User: The target is a Shewanella cyclic diguanosine monophosphate-binding protein, or possibly one domain of it: MDERRKFSRILFDTKATLSGDGMQWETRILDLSLNGALLEAPAAFAPASDSLLLSFTLPDSDVEVQMQALIAHQKPGMIGLTCQHIDVESISHLRRMVELNLGDASLLNRELENFIESHEKGD

The starting minibinder has 86 residues: SDFAEARELARELISIGRDPSNIEERAQEAIEKIEKFQDRVYRKGREPALRVANMLLYLADSLKEGSPEEREKALKTAEMMLKKLN

Computed backbone of the complex, before any changes:
Amino acid sequence: MDERRKFSRILFDTKATLSGDGMQWETRILDLSLNGALLEAPAAFAPASDSLLLSFTLPDSDVEVQMQALIAHQKPGMIGLTCQHIDVESISHLRRMVELNLGDASLLNRELENFIESHEKGD
Amino acid sequence: SDFAEARELARELISIGRDPSNIEERAQEAIEKIEKFQDRVYRKGREPALRVANMLLYLADSLKEGSPEEREKALKTAEMMLKKLN
């Protein structure tokens, strides 16, 4: 089984909220990393700005994770976000949840792989 | 480039990971430095440096609160990152 698929299954279809400028949309997580997210496109999605707050509660807990994000692209039915800011508390919650459920640091491994590929091609 | 500061922070995490004495306190001090770096590169819109800052925060948190196995992996990752940043 692909390690990326194991991580995706933990957070896949988790309810999430996009908010900004007094507006709010409900969505679901399709994929998540330290540097961005892929979400279902919300109904009637019409943000006033590309900068939005992504919020969700971790499965089987009451712990909230927040990420300030920028809309990077839109595909049919999906929105891709890049992270603008995530605090250490949210990172720590994600790290602990992933490590308790998967027994490894798969969230970090994905980001390290992306970093190696990106840095090798340019700086 | 903000990678000079990122390299210094990676070296600090490597030093922390190689010496277990007061590792939680030393890692917490590193977290505070990395948060300031993250805030600066975020405000300046420096996306490649922001990606590195996020990874450094994850590694520092692993050094602070991780198991011995998680700490060893964090150390190895920090060493790899420093090599790629040079």
């Amino acid at each position: 089984m692909d390690e990326r698929r194991k991580f995706s299954r933990i957070l896949f279809d988790t309810k999430a909220t996009l908010s900004g400028d007094g507006m709010q949309w409900e969505t679901r997580i399709l994929d998540l990393s330290l540097n961005g997210a892929l979400l279902e496109a919300p109904a009637a999605f019409a943000p006033a700005s590309d900068s939005l707050l992504l919020s969700f509660t971790l499965p089987d807990s009451d712990v909230e994770v927040q990420m300030q994000a920028l809309i990077a692209h839109q595909k049919p039915g999906m929105i891709g976000l890049t992270c603008q800011h995530i605090d250490v508390e949210s990172i720590s919650h994600l790290r602990r949840m992933v490590e308790l459920n998967l027994g490894d640091a798969s969230l970090l491994n994905r980001e390290l792989e992306n970093f190696i590929e990106s840095h090798e091609k340019g700086d | 480039s903000d990678f000079a500061e990122a390299r210094e922070l990676a070296r600090e995490l490597i030093s922390i990971g190689r010496d277990p004495s007061n590792i939680e306190e030393r890692a917490q001090e590193a977290i505070e430095k990395i948060e300031k770096f993250q805030d600066r590169v975020y405000r300046k819109g420096r996306e490649p440096a922001l990606r590195v800052a996020n990874m450094l925060l994850y590694l520092a948190d692993s050094l602070k609160e991780g198991s011995p196995e998680e700490r060893e992996k964090a150390l190895k990752t920090a060493e790899m990152m420093l090599k790629k940043l040079n």

What does the site look like?

Model: Target helices present hydrophobic Val88, Ile91, Leu108, Leu112 and Phe115, along with charged Arg95, Arg96 and Glu99. Strand residues Gln84 and His85 and loop residues Leu34 and Ile86 complete the site. All structures and effects here come from computation, with no experimental test.

User: What does the binder swap P48A do?

Model: It is predicted to diminish binding sharply, leaving no reliable pose. Pro48, in binder helix 3, has no consistent target contact, so the contacts don't explain this. Proline's rigidity may help shape the helix.

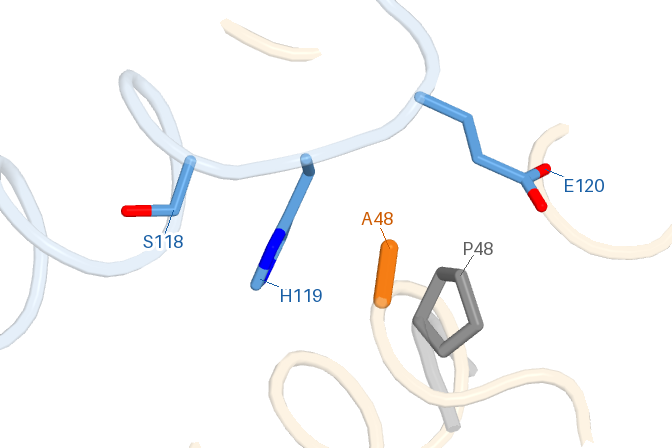
P48A near target Ser118, His119 and Glu120, with the old side chain gray, the new orange and target residues blue. Each close-up shows one of several predicted models, with close polar atoms joined by dashes; only those that persist from model to model count as bonds in the text.

User: What about E35D/Q38A?

Model: This step is computed to be very unfavorable, and docking becomes uncertain. In binder helix 2, Glu35 only grazes target Val88, but Gln38 hydrogen-bonds to target His85 and the Ile86 backbone. Alanine cannot make those bonds, a plausible cause, though neither swap is isolated.

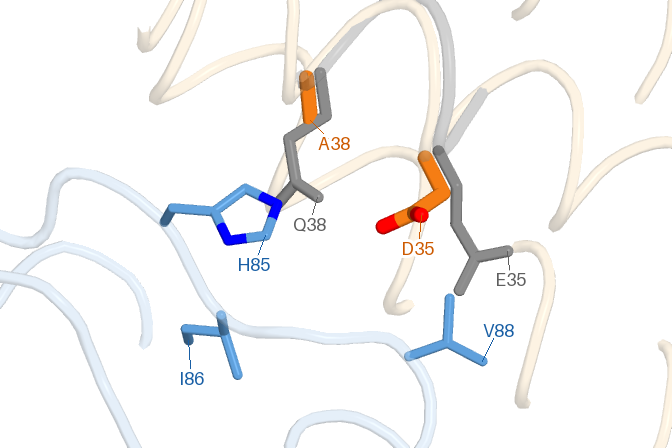
E35D/Q38A with target His85, Ile86 and Val88.

User: And L57F/L85M?

Model: The pair is predicted to diminish binding greatly, with no dependable placement. Binder Leu57, in helix 3, sits against target Val88 and Ile91, while Leu85, in helix 4, meets target Phe115. Both replacements remain hydrophobic, so shape may be the difficulty.

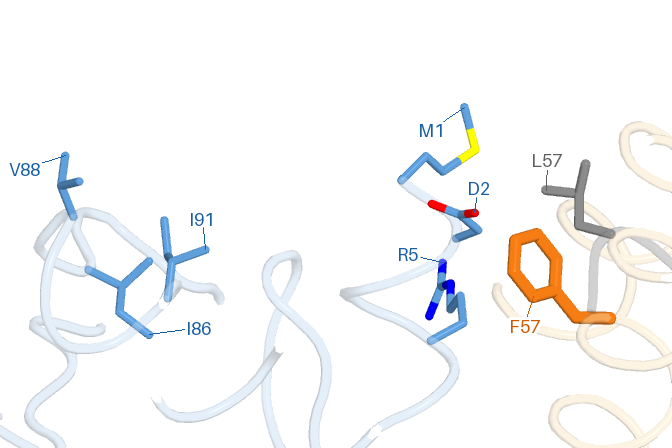
L57F with target Ile86, Val88 and Ile91.

User: How does L50D/L57V fare?

Model: It is computed to be strongly unfavorable and yields no convincing complex. Aspartate puts a charge where Leu50, in binder helix 3, rests on target Gln84. The shorter valine may struggle to reach target Val88 and Ile91.

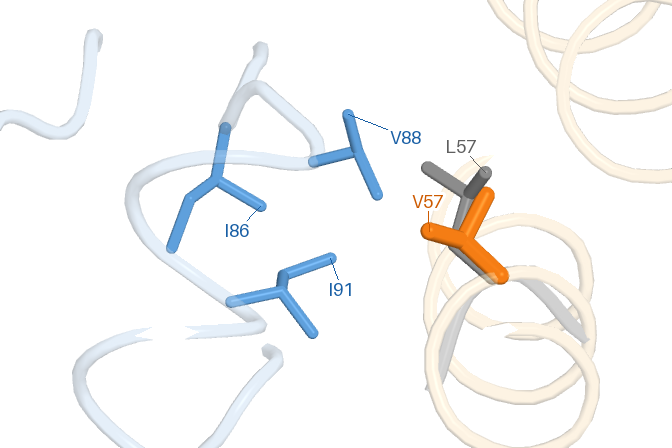
L57V overlaid on the earlier pose, with target Ile86, Val88 and Ile91.

User: What happens with V52F/D61S?

Model: These helix 3 swaps are predicted to diminish binding steeply, leaving the pose unresolved. Binder Val52 touches target Phe115, where a ring could crowd. Binder Asp61 hydrogen-bonds to target Ser92 and forms a salt bridge with Arg95, which neutral serine cannot keep.

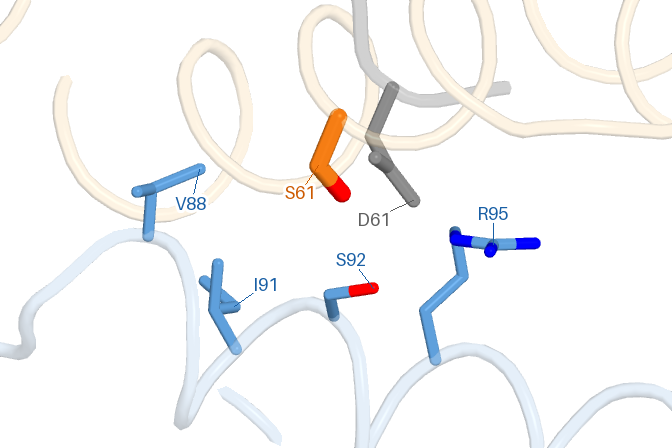
D61S with target Val88, Ile91, Ser92 and Arg95.

User: And F3R/D61F?

Model: This step is computed to be highly unfavorable, with no trustworthy pose. Phe3, in binder helix 1, contacts target Asp123, which arginine might suit. Phenylalanine at 61, however, can form neither of aspartate's polar links, making it the likelier culprit.

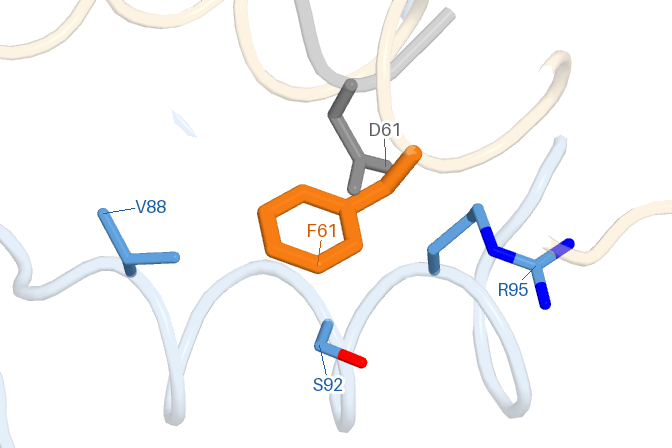
D61F with target Val88, Ser92 and Arg95.

User: What about Y42F/S62T?

Model: Together they are predicted to diminish binding severely, and no clear docking emerges. Binder Tyr42, in helix 2, lies against target Gln84 and His85, while Ser62, in helix 3, skims target Arg95 and Glu99. The contacts offer no clear reason why such modest changes cost so much.

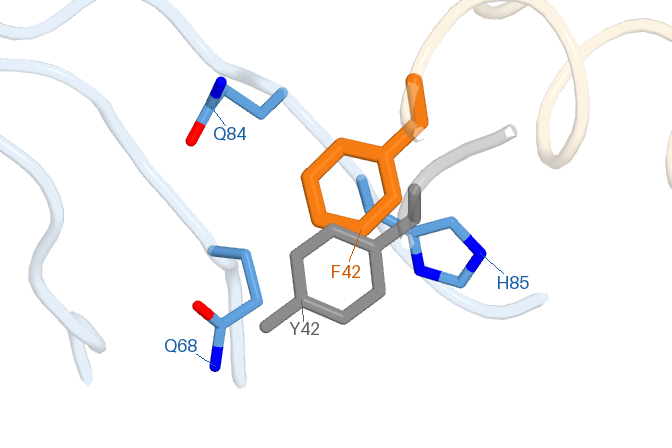
Y42F with target Gln68, Gln84 and His85.

User: How about D39N/T77S?

Model: The combination is computed to be very unfavorable, without a settled pose. Asp39, in binder helix 2, only brushes target His85, and Thr77, in helix 4, is just within reach of target Leu108 and Leu112. Such light contacts leave the result unexplained.

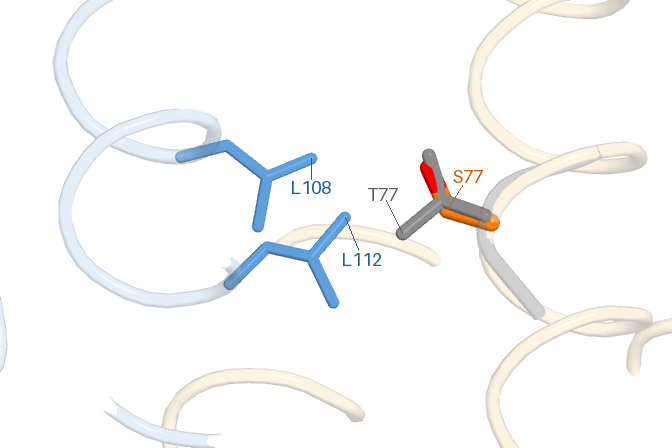
T77S overlaid on the earlier pose, with target Leu108 and Leu112.

User: And D39N alone?

Model: It is predicted to boost binding and becomes the current lead, the first replacement for the starting design. Binder Asn39 hydrogen-bonds to target His85, perhaps because an amide can donate as well as accept. This implicates T77S in the previous step, at least in that pairing.

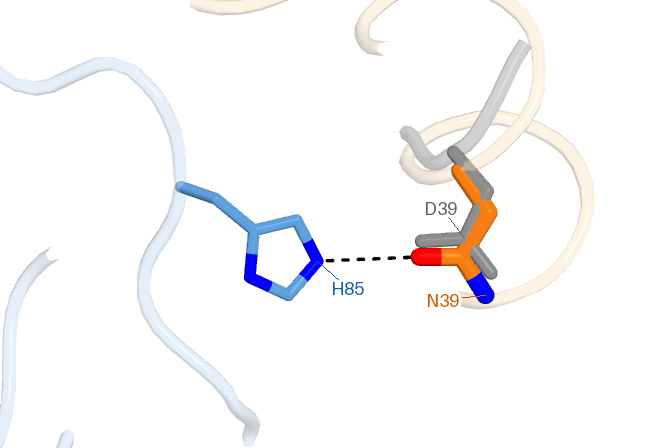
D39N with target His85.

User: What does E70R/L85V do?

Model: Against the current lead, it is computed to be strongly unfavorable, with docking in doubt. Glu70, in binder helix 4, sits near target Glu99. Arginine would relieve that repulsion but could be repelled by target Arg95. Valine at 85 may also lose touch with target Phe115.

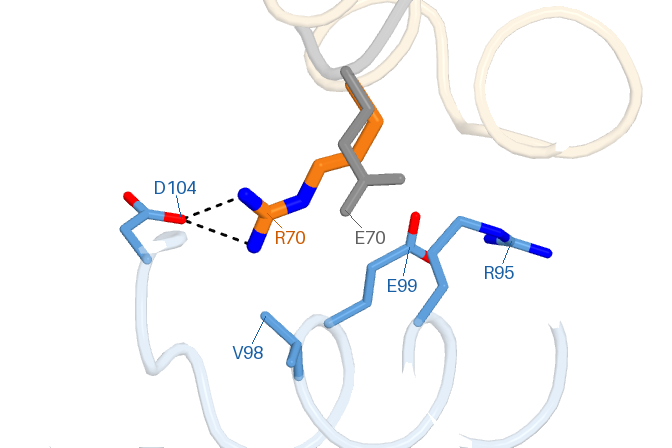
E70R with target Arg95, Val98, Glu99 and Asp104.

User: And L57E/L59S?

Model: This step is predicted to diminish binding drastically, giving no reliable complex. These helix 3 leucines cover target Val88, Ile91 and Leu108. Charged and polar replacements probably suit that greasy surface poorly.

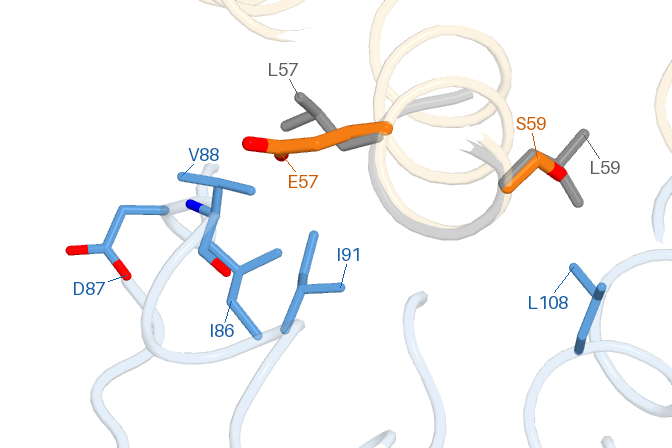
L57E/L59S overlaid on the earlier pose, with target Val88, Ile91 and Leu108.

User: What about L57I/K84Q?

Model: It is computed to be highly unfavorable, and the placement is uncertain. Isoleucine's earlier branching could alter the fit against target Val88 and Ile91. Lys84, in binder helix 4, leans on target Ile116, which shorter glutamine may cover less well. Its hydrogen bond to target His119 uses the binder backbone, so needs no particular side chain.

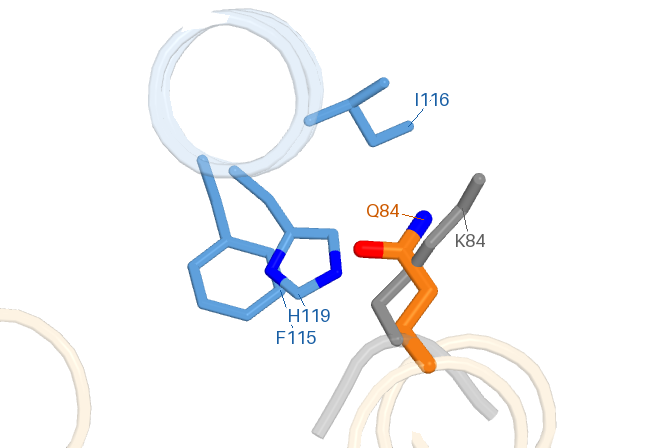
K84Q overlaid on the earlier pose, with target Phe115, Ile116 and His119.

User: How does V52I/N54M turn out?

Model: The pair is computed to be favorable and joins D39N in the current lead. Binder Ile52 keeps valine's contact with target Phe115. Asn54, also in helix 3, had only glancing contacts in the previous lead, whereas Met54 nestles against target Cys83 and Ile86. A flexible hydrophobic chain plausibly fills this spot better, though the credit cannot be divided. Binder Tyr42 also gains target Gln68, while Gln38 loses its hydrogen bond to His85.

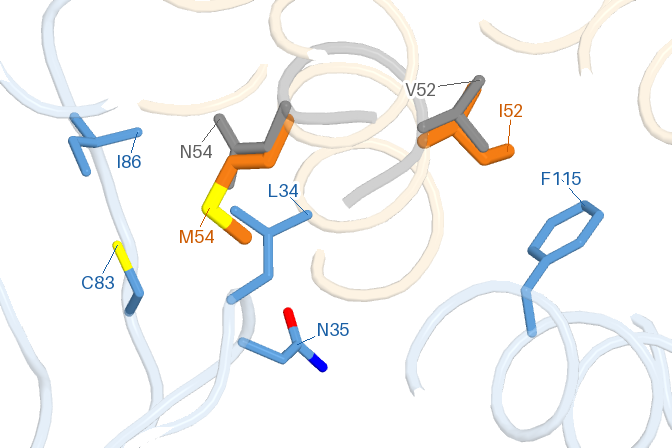
V52I/N54M with target Leu34, Cys83, Ile86 and Phe115.

User: And I31F/N39Y?

Model: These helix 2 swaps are predicted to diminish binding greatly, leaving no credible pose. Binder Ile31 rests on target Val88, and Asn39 hydrogen-bonds to His85. Bulky rings could crowd the first contact or disrupt the second.

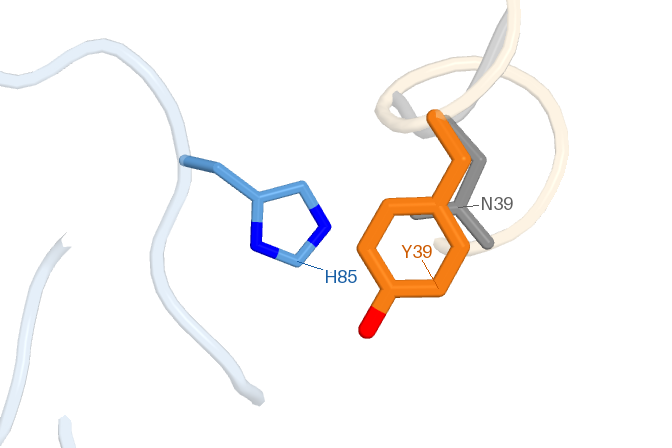
N39Y overlaid on the earlier pose, with target His85.

User: What happens with L50Q/T77A?

Model: This step is predicted to boost binding, so both swaps enter the current lead. Binder Gln50 keeps the contact with target Gln84, and Ala77, like Thr77 in the previous lead, meets target Leu112. New contacts appear elsewhere: binder Glu47 with target Leu70, Met54 with Ile91, and Met55 with Leu34. The helices may settle more snugly, but neither swap is isolated.

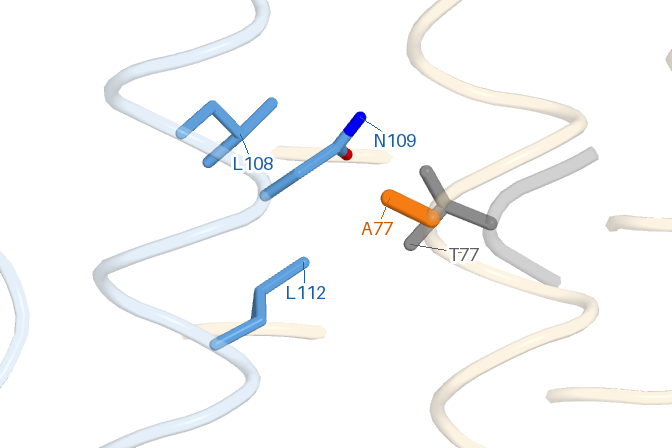
T77A with target Leu108, Asn109 and Leu112.

User: And L57F/K84E?

Model: It is computed to be very unfavorable, so the current lead stands. Binder Phe57 retains target Val88 and Ile91 and adds Ile86, while Glu84 still touches target Ile116. The contacts don't account for the drop, though a strained ring or the charge reversal might.

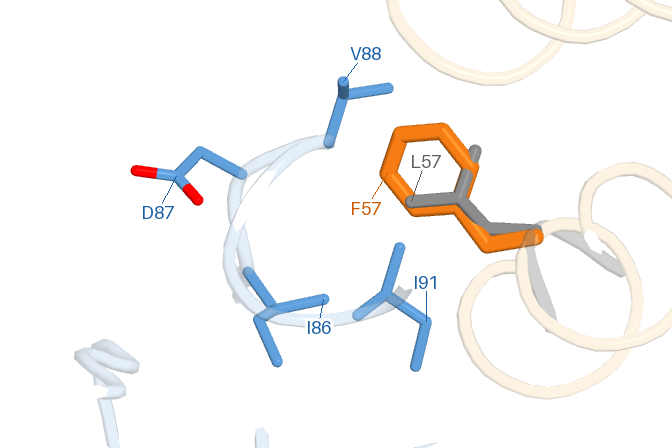
L57F with target Ile86, Asp87, Val88 and Ile91.

User: Which design is best overall?

Model: The one carrying D39N/L50Q/V52I/N54M/T77A, predicted to bind far better than the start, with a confidently modelled interface: SDFAEARELARELISIGRDPSNIEERAQEAIEKIEKFQNRVYRKGREPAQRIAMMLLYLADSLKEGSPEEREKALKAAEMMLKKLN

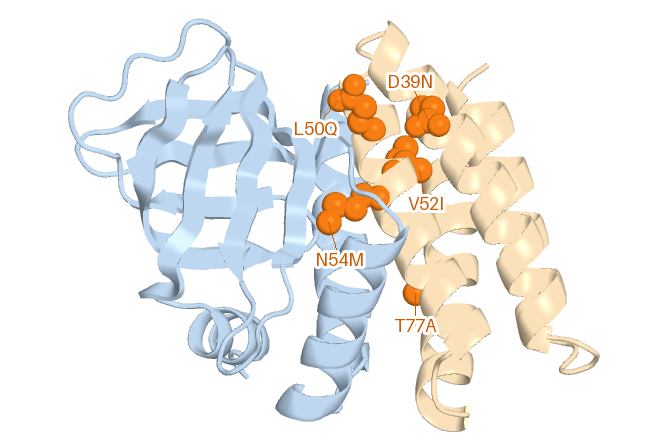
The whole final complex, with the target pale blue, the binder pale orange and side chains that differ from the start as orange spheres.

User: What does this target want from a binder?

Model: The predictions favor a hydrophobic center on binder helix 3. Ile52 and Met55 cover target Phe115, Met54 reaches Cys83 and Ile86, Leu57 meets Val88 and Ile91, and Tyr58 spans Leu34, Ile91 and Leu108. Binder Leu59 and a small Ala77 sit against target Leu112.

Around that center they favor matched polar groups: binder amides at 38 and 39 for the target's Ile86 backbone and His85, Tyr42 and Gln50 against Gln84, and acids at 61, 65 and 70 facing Arg95, with 65 also reaching Arg96.

They argue against replacing binder Pro48 with alanine. More tentatively, since these swaps come only in pairs, avoid replacing Leu57, removing the charge at 61, placing serine at 77, or adding rings at 31, 39 and 52.